The target is an N-acetyltransferase domain-containing protein from Alphaproteobacteria. Its binding site consists of one face of a helix, the loops around it and a small part of a strand.

Target sequence: MVEIRVDRLSEFRGNDLADLCDAAEAAITAGGGFGWLKPPRREIMESYWRGTLLVPGRTVFAGRLDGVIAGSAQLNRPRSNAEAQSFTVTVSTFFLAPWARGHSLAPAILESCEDLARREAYTVLNLDVRETQERAIQIFEESGYTRWGVHPKYARLSGEYIRGLYYTKDL

Starting design, a minibinder of 84 residues: SEEELEEIIVEILVSFLQEELKEVGIDYTKEEIKERLEEYKKEMDLFGAFVAIAFQLRDDEEDAREFMQDMYDNDYLDLFSLDQ

Co-folded model of the target and the binder:
């Protein structure tokens, strides 16, 4: 039985950075909903992950199968000067490696984001996704997210515009 | 236009990064930084590209952390909301 675990990353230990890059590369290659069209060169991707851990207001979660990172999401807090919007958070860069599918890791990652948001007294969680990410959409809707918007030109792949779907959940 | 807004955002970010790098003794021209950013943007979004470059060019985690904090304190992270 595969053990799943979700934890917050504050530093990279052991093979975490390599495993995270491997998972992201595989997700992008499998048509994942990143804003990235193809996997960046490894050096660039490593710099991105290392830099992202240092961005204030952003928490990176790692989803693990038997200790190995196989998915991730980022919880983004509102800007410090956006008082009227201080109640909301956003999840971005939510992905699973193809080999992590079917283990309930994606709902577990999402639940961890929601739990942290509730602990910090946020009351609304938002996210968005390409219309083509059918499995992710199913997970969001089954997890209680409500679609509130559609962006007709959210992303462009192979010369074709792809719609983006916007979701929200009261925490 | 969206292209004009992005160019303004890029100019602001590049100028800020150049100034912060100079403070730690790292001297890149704005053009060198822009060229690196345009290369990375071929592979990822503006936020990702900028974060990767900001970390990569400092060669030190403590300095990179201070830079990210300065961006936050000066509301520069909000510029990426316009690029969503």

All structures were computed, as was every judgment that a substitution strengthened, weakened or maintained binding; nothing was measured.

The target's helix presented Ile44, Ser47, Tyr48, Arg50, Gly51 and Leu54, with nonpolar Val55 and Pro56 just beyond its end. Another target loop supplied the polar Arg79, Ser80 and Asn81. The binder's third and fourth helices covered the middle of this site, while its second and fifth met the edges.

The first trial introduced p.Met68Ser, and the result was a steep decline in predicted binding. Met68, in the binder's fourth helix, had rested against the target's Gly51, Leu54 and Val55. With serine there, the binder could not be placed reliably. A short polar side chain probably could not cover this nonpolar patch, and methionine was kept.

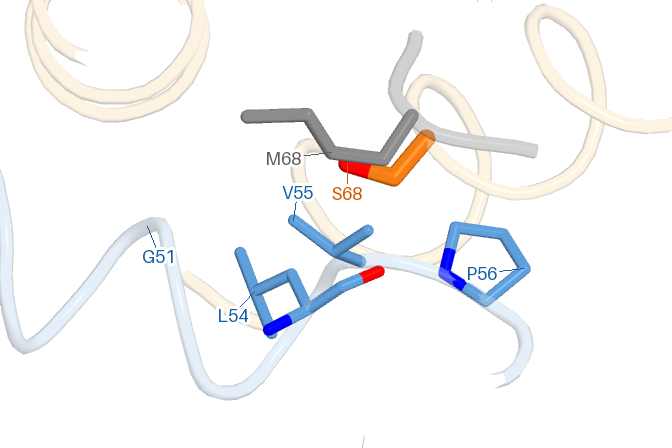
Close-up of p.Met68Ser, with the old side chain in gray, the new one in orange and target residues Gly51, Leu54, Val55 and Pro56 in blue. Here and below, any dashes link polar atoms that lie close in one sampled model; the description keeps to bonds found in a majority of the models.

When the binder took on p.Leu77Gln, its engagement with the target was predicted to be impaired. Leu77, in the fifth helix, had touched the target's Val55, whereas glutamine lay against the target's Arg79 instead. Giving up a hydrophobic pairing was the likely cost, and leucine stayed.

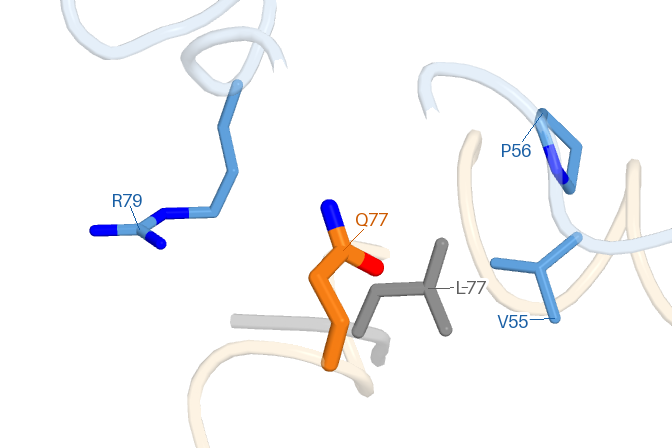
The substitution p.Leu77Gln beside target residues Val55, Pro56 and Arg79.

With p.Tyr72Phe on the binder, computed affinity decreased relative to the best design so far, still the starting one. Tyr72, in the fourth helix, had contacted the target's Pro56 and Ser80. Phenylalanine, which lacks the hydroxyl, kept only Pro56, and the binder's Leu77 lost touch with the target's Val55. A polar tip seemed useful beside the polar loop, and the substitution was dropped.

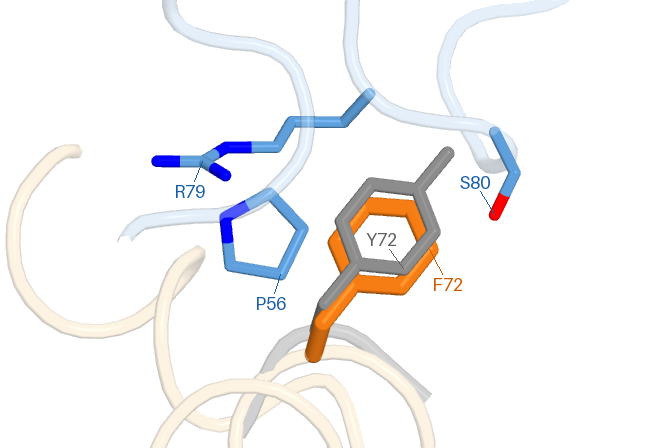
The substitution p.Tyr72Phe with target residues Pro56, Arg79 and Ser80.

Introducing p.Glu61Asp brought a decline in modelled binding. Glu61, in the binder's fourth helix, had leaned on the target's Leu54, but the aspartate variant had no dependable placement. Since the charge was unchanged, the shorter reach was the more plausible cause. Glutamate was retained.

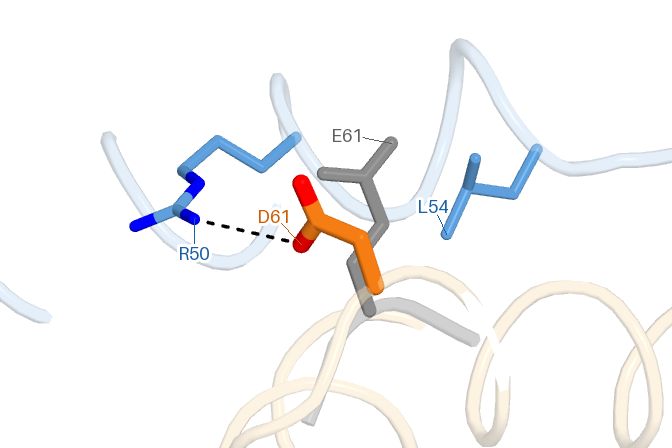
The substitution p.Glu61Asp near target residues Arg50 and Leu54.

Once the binder took on p.Tyr72Glu, its engagement was predicted to be enhanced. Glutamate kept the contact with the target's Pro56, gave up Ser80 and formed a salt bridge with Arg79. That pairing of opposite charges may explain why it helped where phenylalanine had not.

Elsewhere, the binder's Phe47 reached the target's Val55, and its Asp78 replaced its Asp75 as hydrogen-bond partner to the target's Asn81. Binder residues Phe55 and Met68 lost contact with the target's Gly51. This variant became the best design so far.

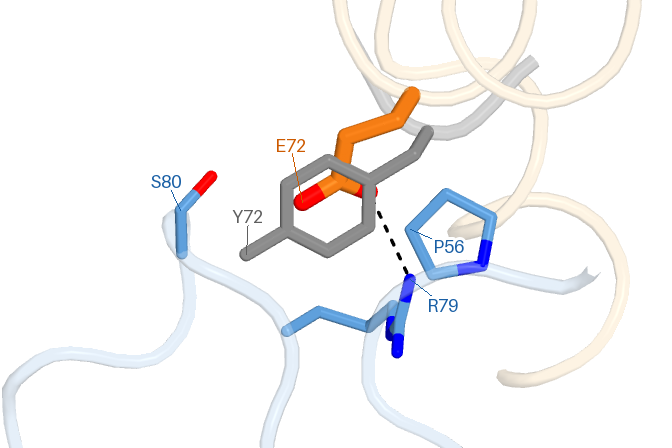
The substitution p.Tyr72Glu with target residues Pro56, Arg79 and Ser80.

With p.Glu61Ala added to that design, predicted affinity fell sharply. Alanine removed both the charge and most of the side chain that had met the target's Leu54, and the binding arrangement became uncertain. Together with the aspartate result, this suggested that length mattered here, so Glu61 stayed.

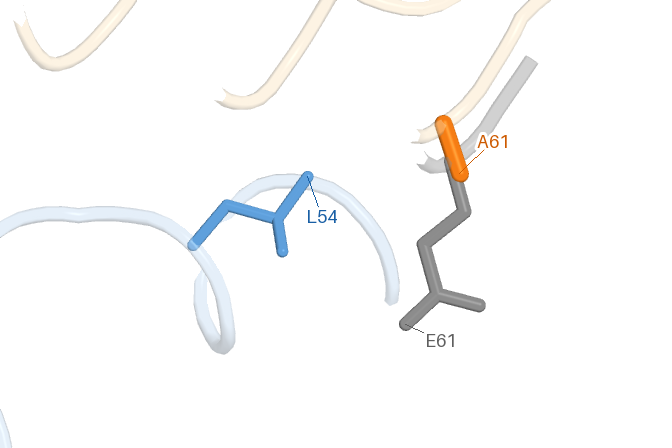
The substitution p.Glu61Ala beside target residue Leu54.

Introducing p.Phe55Asp gave a large decline in computed binding. Phe55, in the binder's third helix, had lain against the target's Arg50 and Leu54, and no trustworthy complex emerged with aspartate. Although an acid can pair with arginine, it probably could not replace the ring's broad nonpolar surface. The variant was set aside.

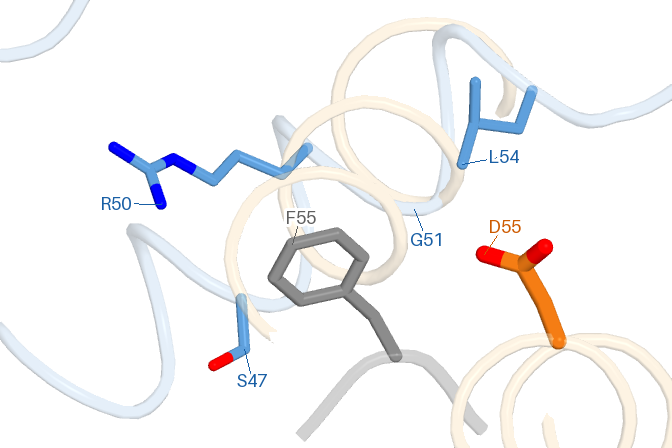
The p.Phe55Asp variant laid onto the earlier design's pose, with target residues Ser47, Arg50, Gly51 and Leu54.

When the binder took on p.Phe55Arg, its engagement was expected to be severely impaired. Again it could not be positioned with confidence. Arginine offered bulk, but would have put a positive charge near the target's Arg50 and nonpolar Leu54. Neither charge appeared to suit this spot, and phenylalanine remained.

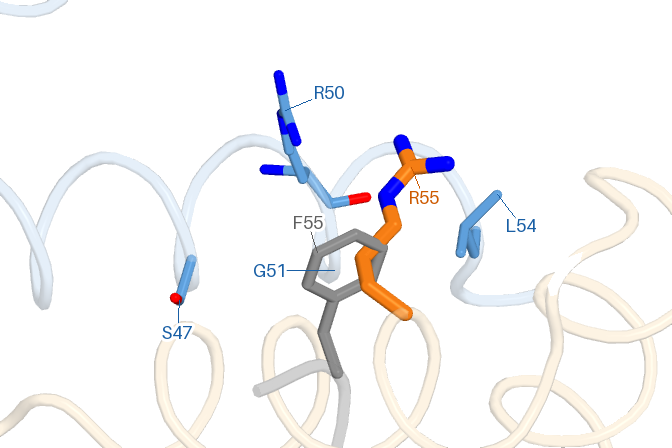
The p.Phe55Arg variant laid onto the earlier design's pose, with target residues Ser47, Arg50, Gly51 and Leu54.

With p.Phe55Tyr on the binder, modelled affinity increased over the best design so far. Tyrosine held the contacts with the target's Arg50 and Leu54 and also reached Gly51. The binder's Gln56 and Asp75 gained hydrogen bonds to the target's Glu43 and Asn81, respectively. Glycine leaves a shallow hollow on a helix, which the slightly longer aromatic side chain may have covered better. Tyr55 was carried forward with Glu72.

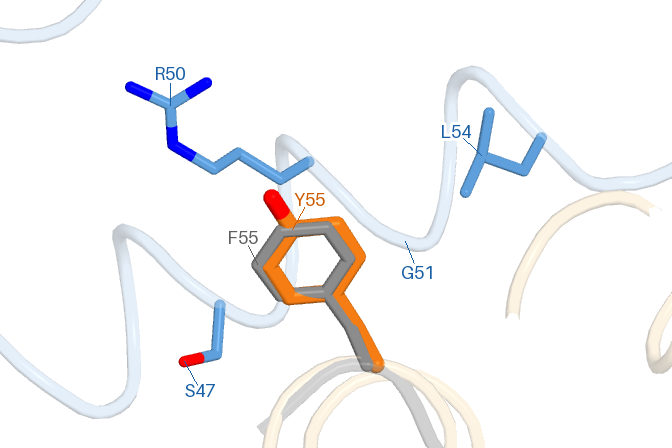
The substitution p.Phe55Tyr among target residues Ser47, Arg50, Gly51 and Leu54.

Introducing p.Leu77Asp produced a steep drop in predicted binding. By now the binder's Leu77 touched both Val55 and Arg79 of the target, and aspartate kept only Arg79. That arginine's salt bridge passed from the binder's Glu72 to its Asp78. Added contacts from binder Met68 to target Gly51 and from binder Gln69 to target Pro56 apparently could not offset the lost hydrophobic packing. Leucine was kept.

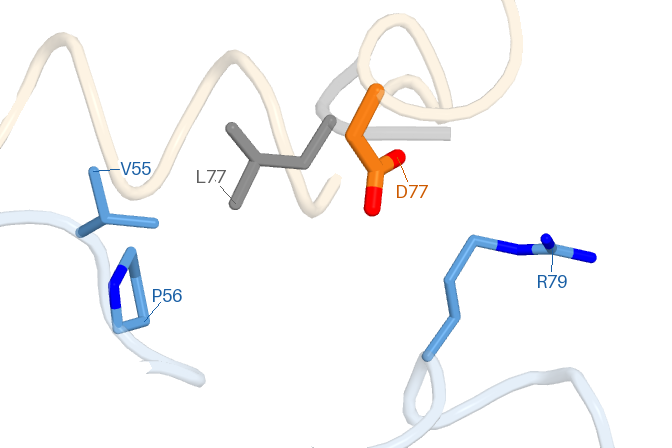
The substitution p.Leu77Asp beside target residues Val55, Pro56 and Arg79.

When the binder took on p.Leu77Ile, its engagement was predicted to be greatly impaired. Isoleucine only grazed the target's Val55 and Pro56, and the salt bridge to the target's Arg79 again moved from binder Glu72 to Asp78. Isoleucine is as large as leucine but branches nearer the backbone, so shape and reach seemed to matter alongside hydrophobicity. It was not adopted.

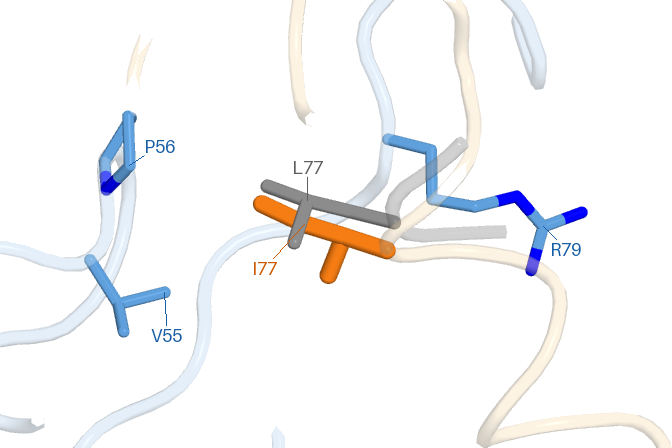
The substitution p.Leu77Ile beside target residues Val55, Pro56 and Arg79.

With p.Glu72Asp on the binder, computed affinity decreased relative to the best design so far. Aspartate still met the target's Pro56 but made no salt bridge with Arg79, presumably because it was a carbon shorter. Glutamate stayed.

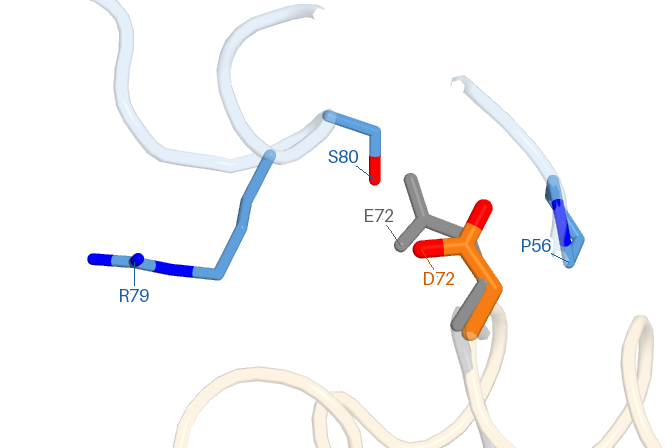
The substitution p.Glu72Asp with target residues Pro56, Arg79 and Ser80.

Introducing p.Ile8Ala + p.Leu77Trp gave a large improvement in predicted binding. Position 8, in the binder's first helix, had no lasting contact with the target before or after. Trp77 kept the packing against the target's Val55 but not Arg79. The binder's Met68 regained the target's Gly51, while its Glu72 lost the salt bridge, which was evidently dispensable in this setting.

The broad tryptophan ring may have covered the valine better, but the contacts did not explain so large a gain. Neither substitution was tried alone, so neither could take the credit. Both were carried forward.

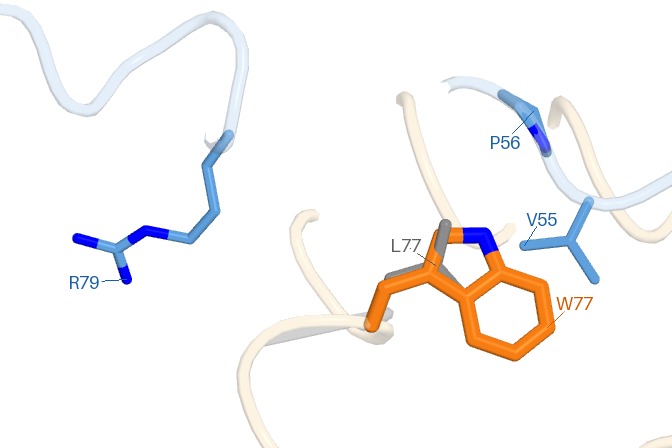
The substitution p.Leu77Trp beside target residues Val55, Pro56 and Arg79.

When the binder took on p.Asp75His, its engagement was expected to be roughly preserved. In the loop between the fourth and fifth helices, Asp75 had made a hydrogen bond to the target's Asn81, and histidine bonded to the neighboring Ser80 instead. This looked like an even exchange, and aspartate was retained.

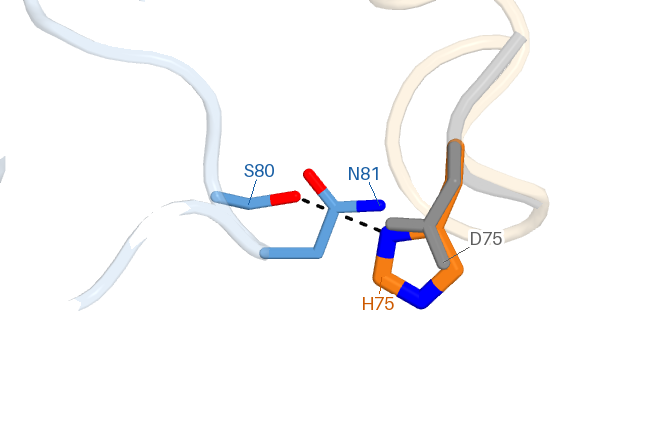
The substitution p.Asp75His near target residues Ser80 and Asn81.

With p.Phe47Tyr on the binder, modelled affinity about matched the best design so far. The ring, in the third helix, still lay against the target's Arg58 and now also formed a hydrogen bond with it. Binder Asp45 gained a hydrogen bond to target Trp36, and binder Val51 reached target Tyr48. These additions brought no clear benefit, perhaps because the new bonds merely replaced bonds to water. Phenylalanine stayed.

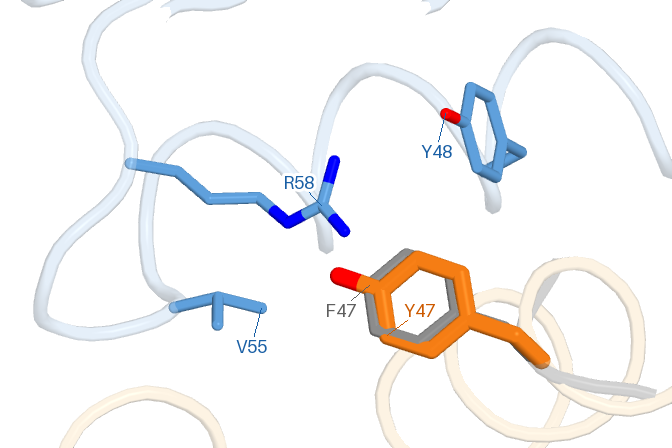
The substitution p.Phe47Tyr with target residues Tyr48, Val55 and Arg58.

The best design overall carried p.Ile8Ala + p.Phe55Tyr + p.Tyr72Glu + p.Leu77Trp. It was predicted to bind far better than the starting design, and its interface was modelled with confidence.

Final sequence: SEEELEEAIVEILVSFLQEELKEVGIDYTKEEIKERLEEYKKEMDLFGAFVAIAYQLRDDEEDAREFMQDMEDNDYWDLFSLDQ

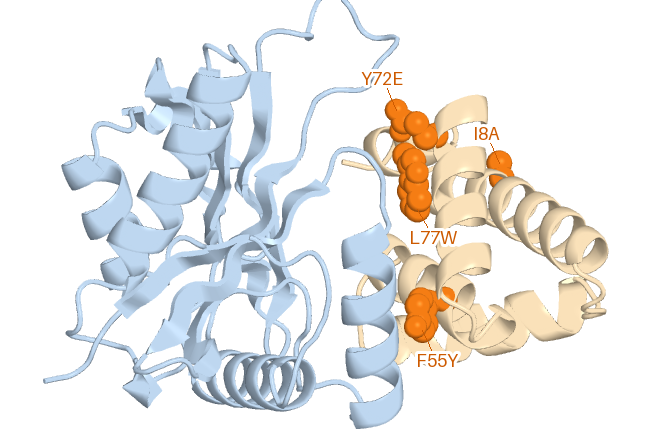
The whole final complex, with the target in pale blue, the binder in pale orange and side chains that differ from the start as orange spheres.

For this target, the predictions favored close coverage of its Gly51, Leu54 and Val55. On the binder, that meant an aromatic ring at position 55, preferably tyrosine, a long nonpolar methionine at 68 and the full length of glutamate at 61. Position 77 favored a hydrophobic side chain able to reach the target's Val55: leucine or, in the best design, tryptophan accompanied by Ala8.

Beside the target's polar loop, glutamate was the preferred residue tried at binder position 72, while Asp78 supplied the final salt bridge to the target's Arg79. Binder position 75 accepted aspartate or histidine, and 47 accepted phenylalanine or tyrosine. At the other edge, binder Glu39 and Glu43 paired with target Arg41, and binder Met44 nestled among target Trp36, Pro40, Ile44 and Tyr48, though these positions were never varied.

The predictions argued against a charge at binder position 55, shortened side chains at 61 and 68, phenylalanine or aspartate at 72, and polar residues or isoleucine at 77.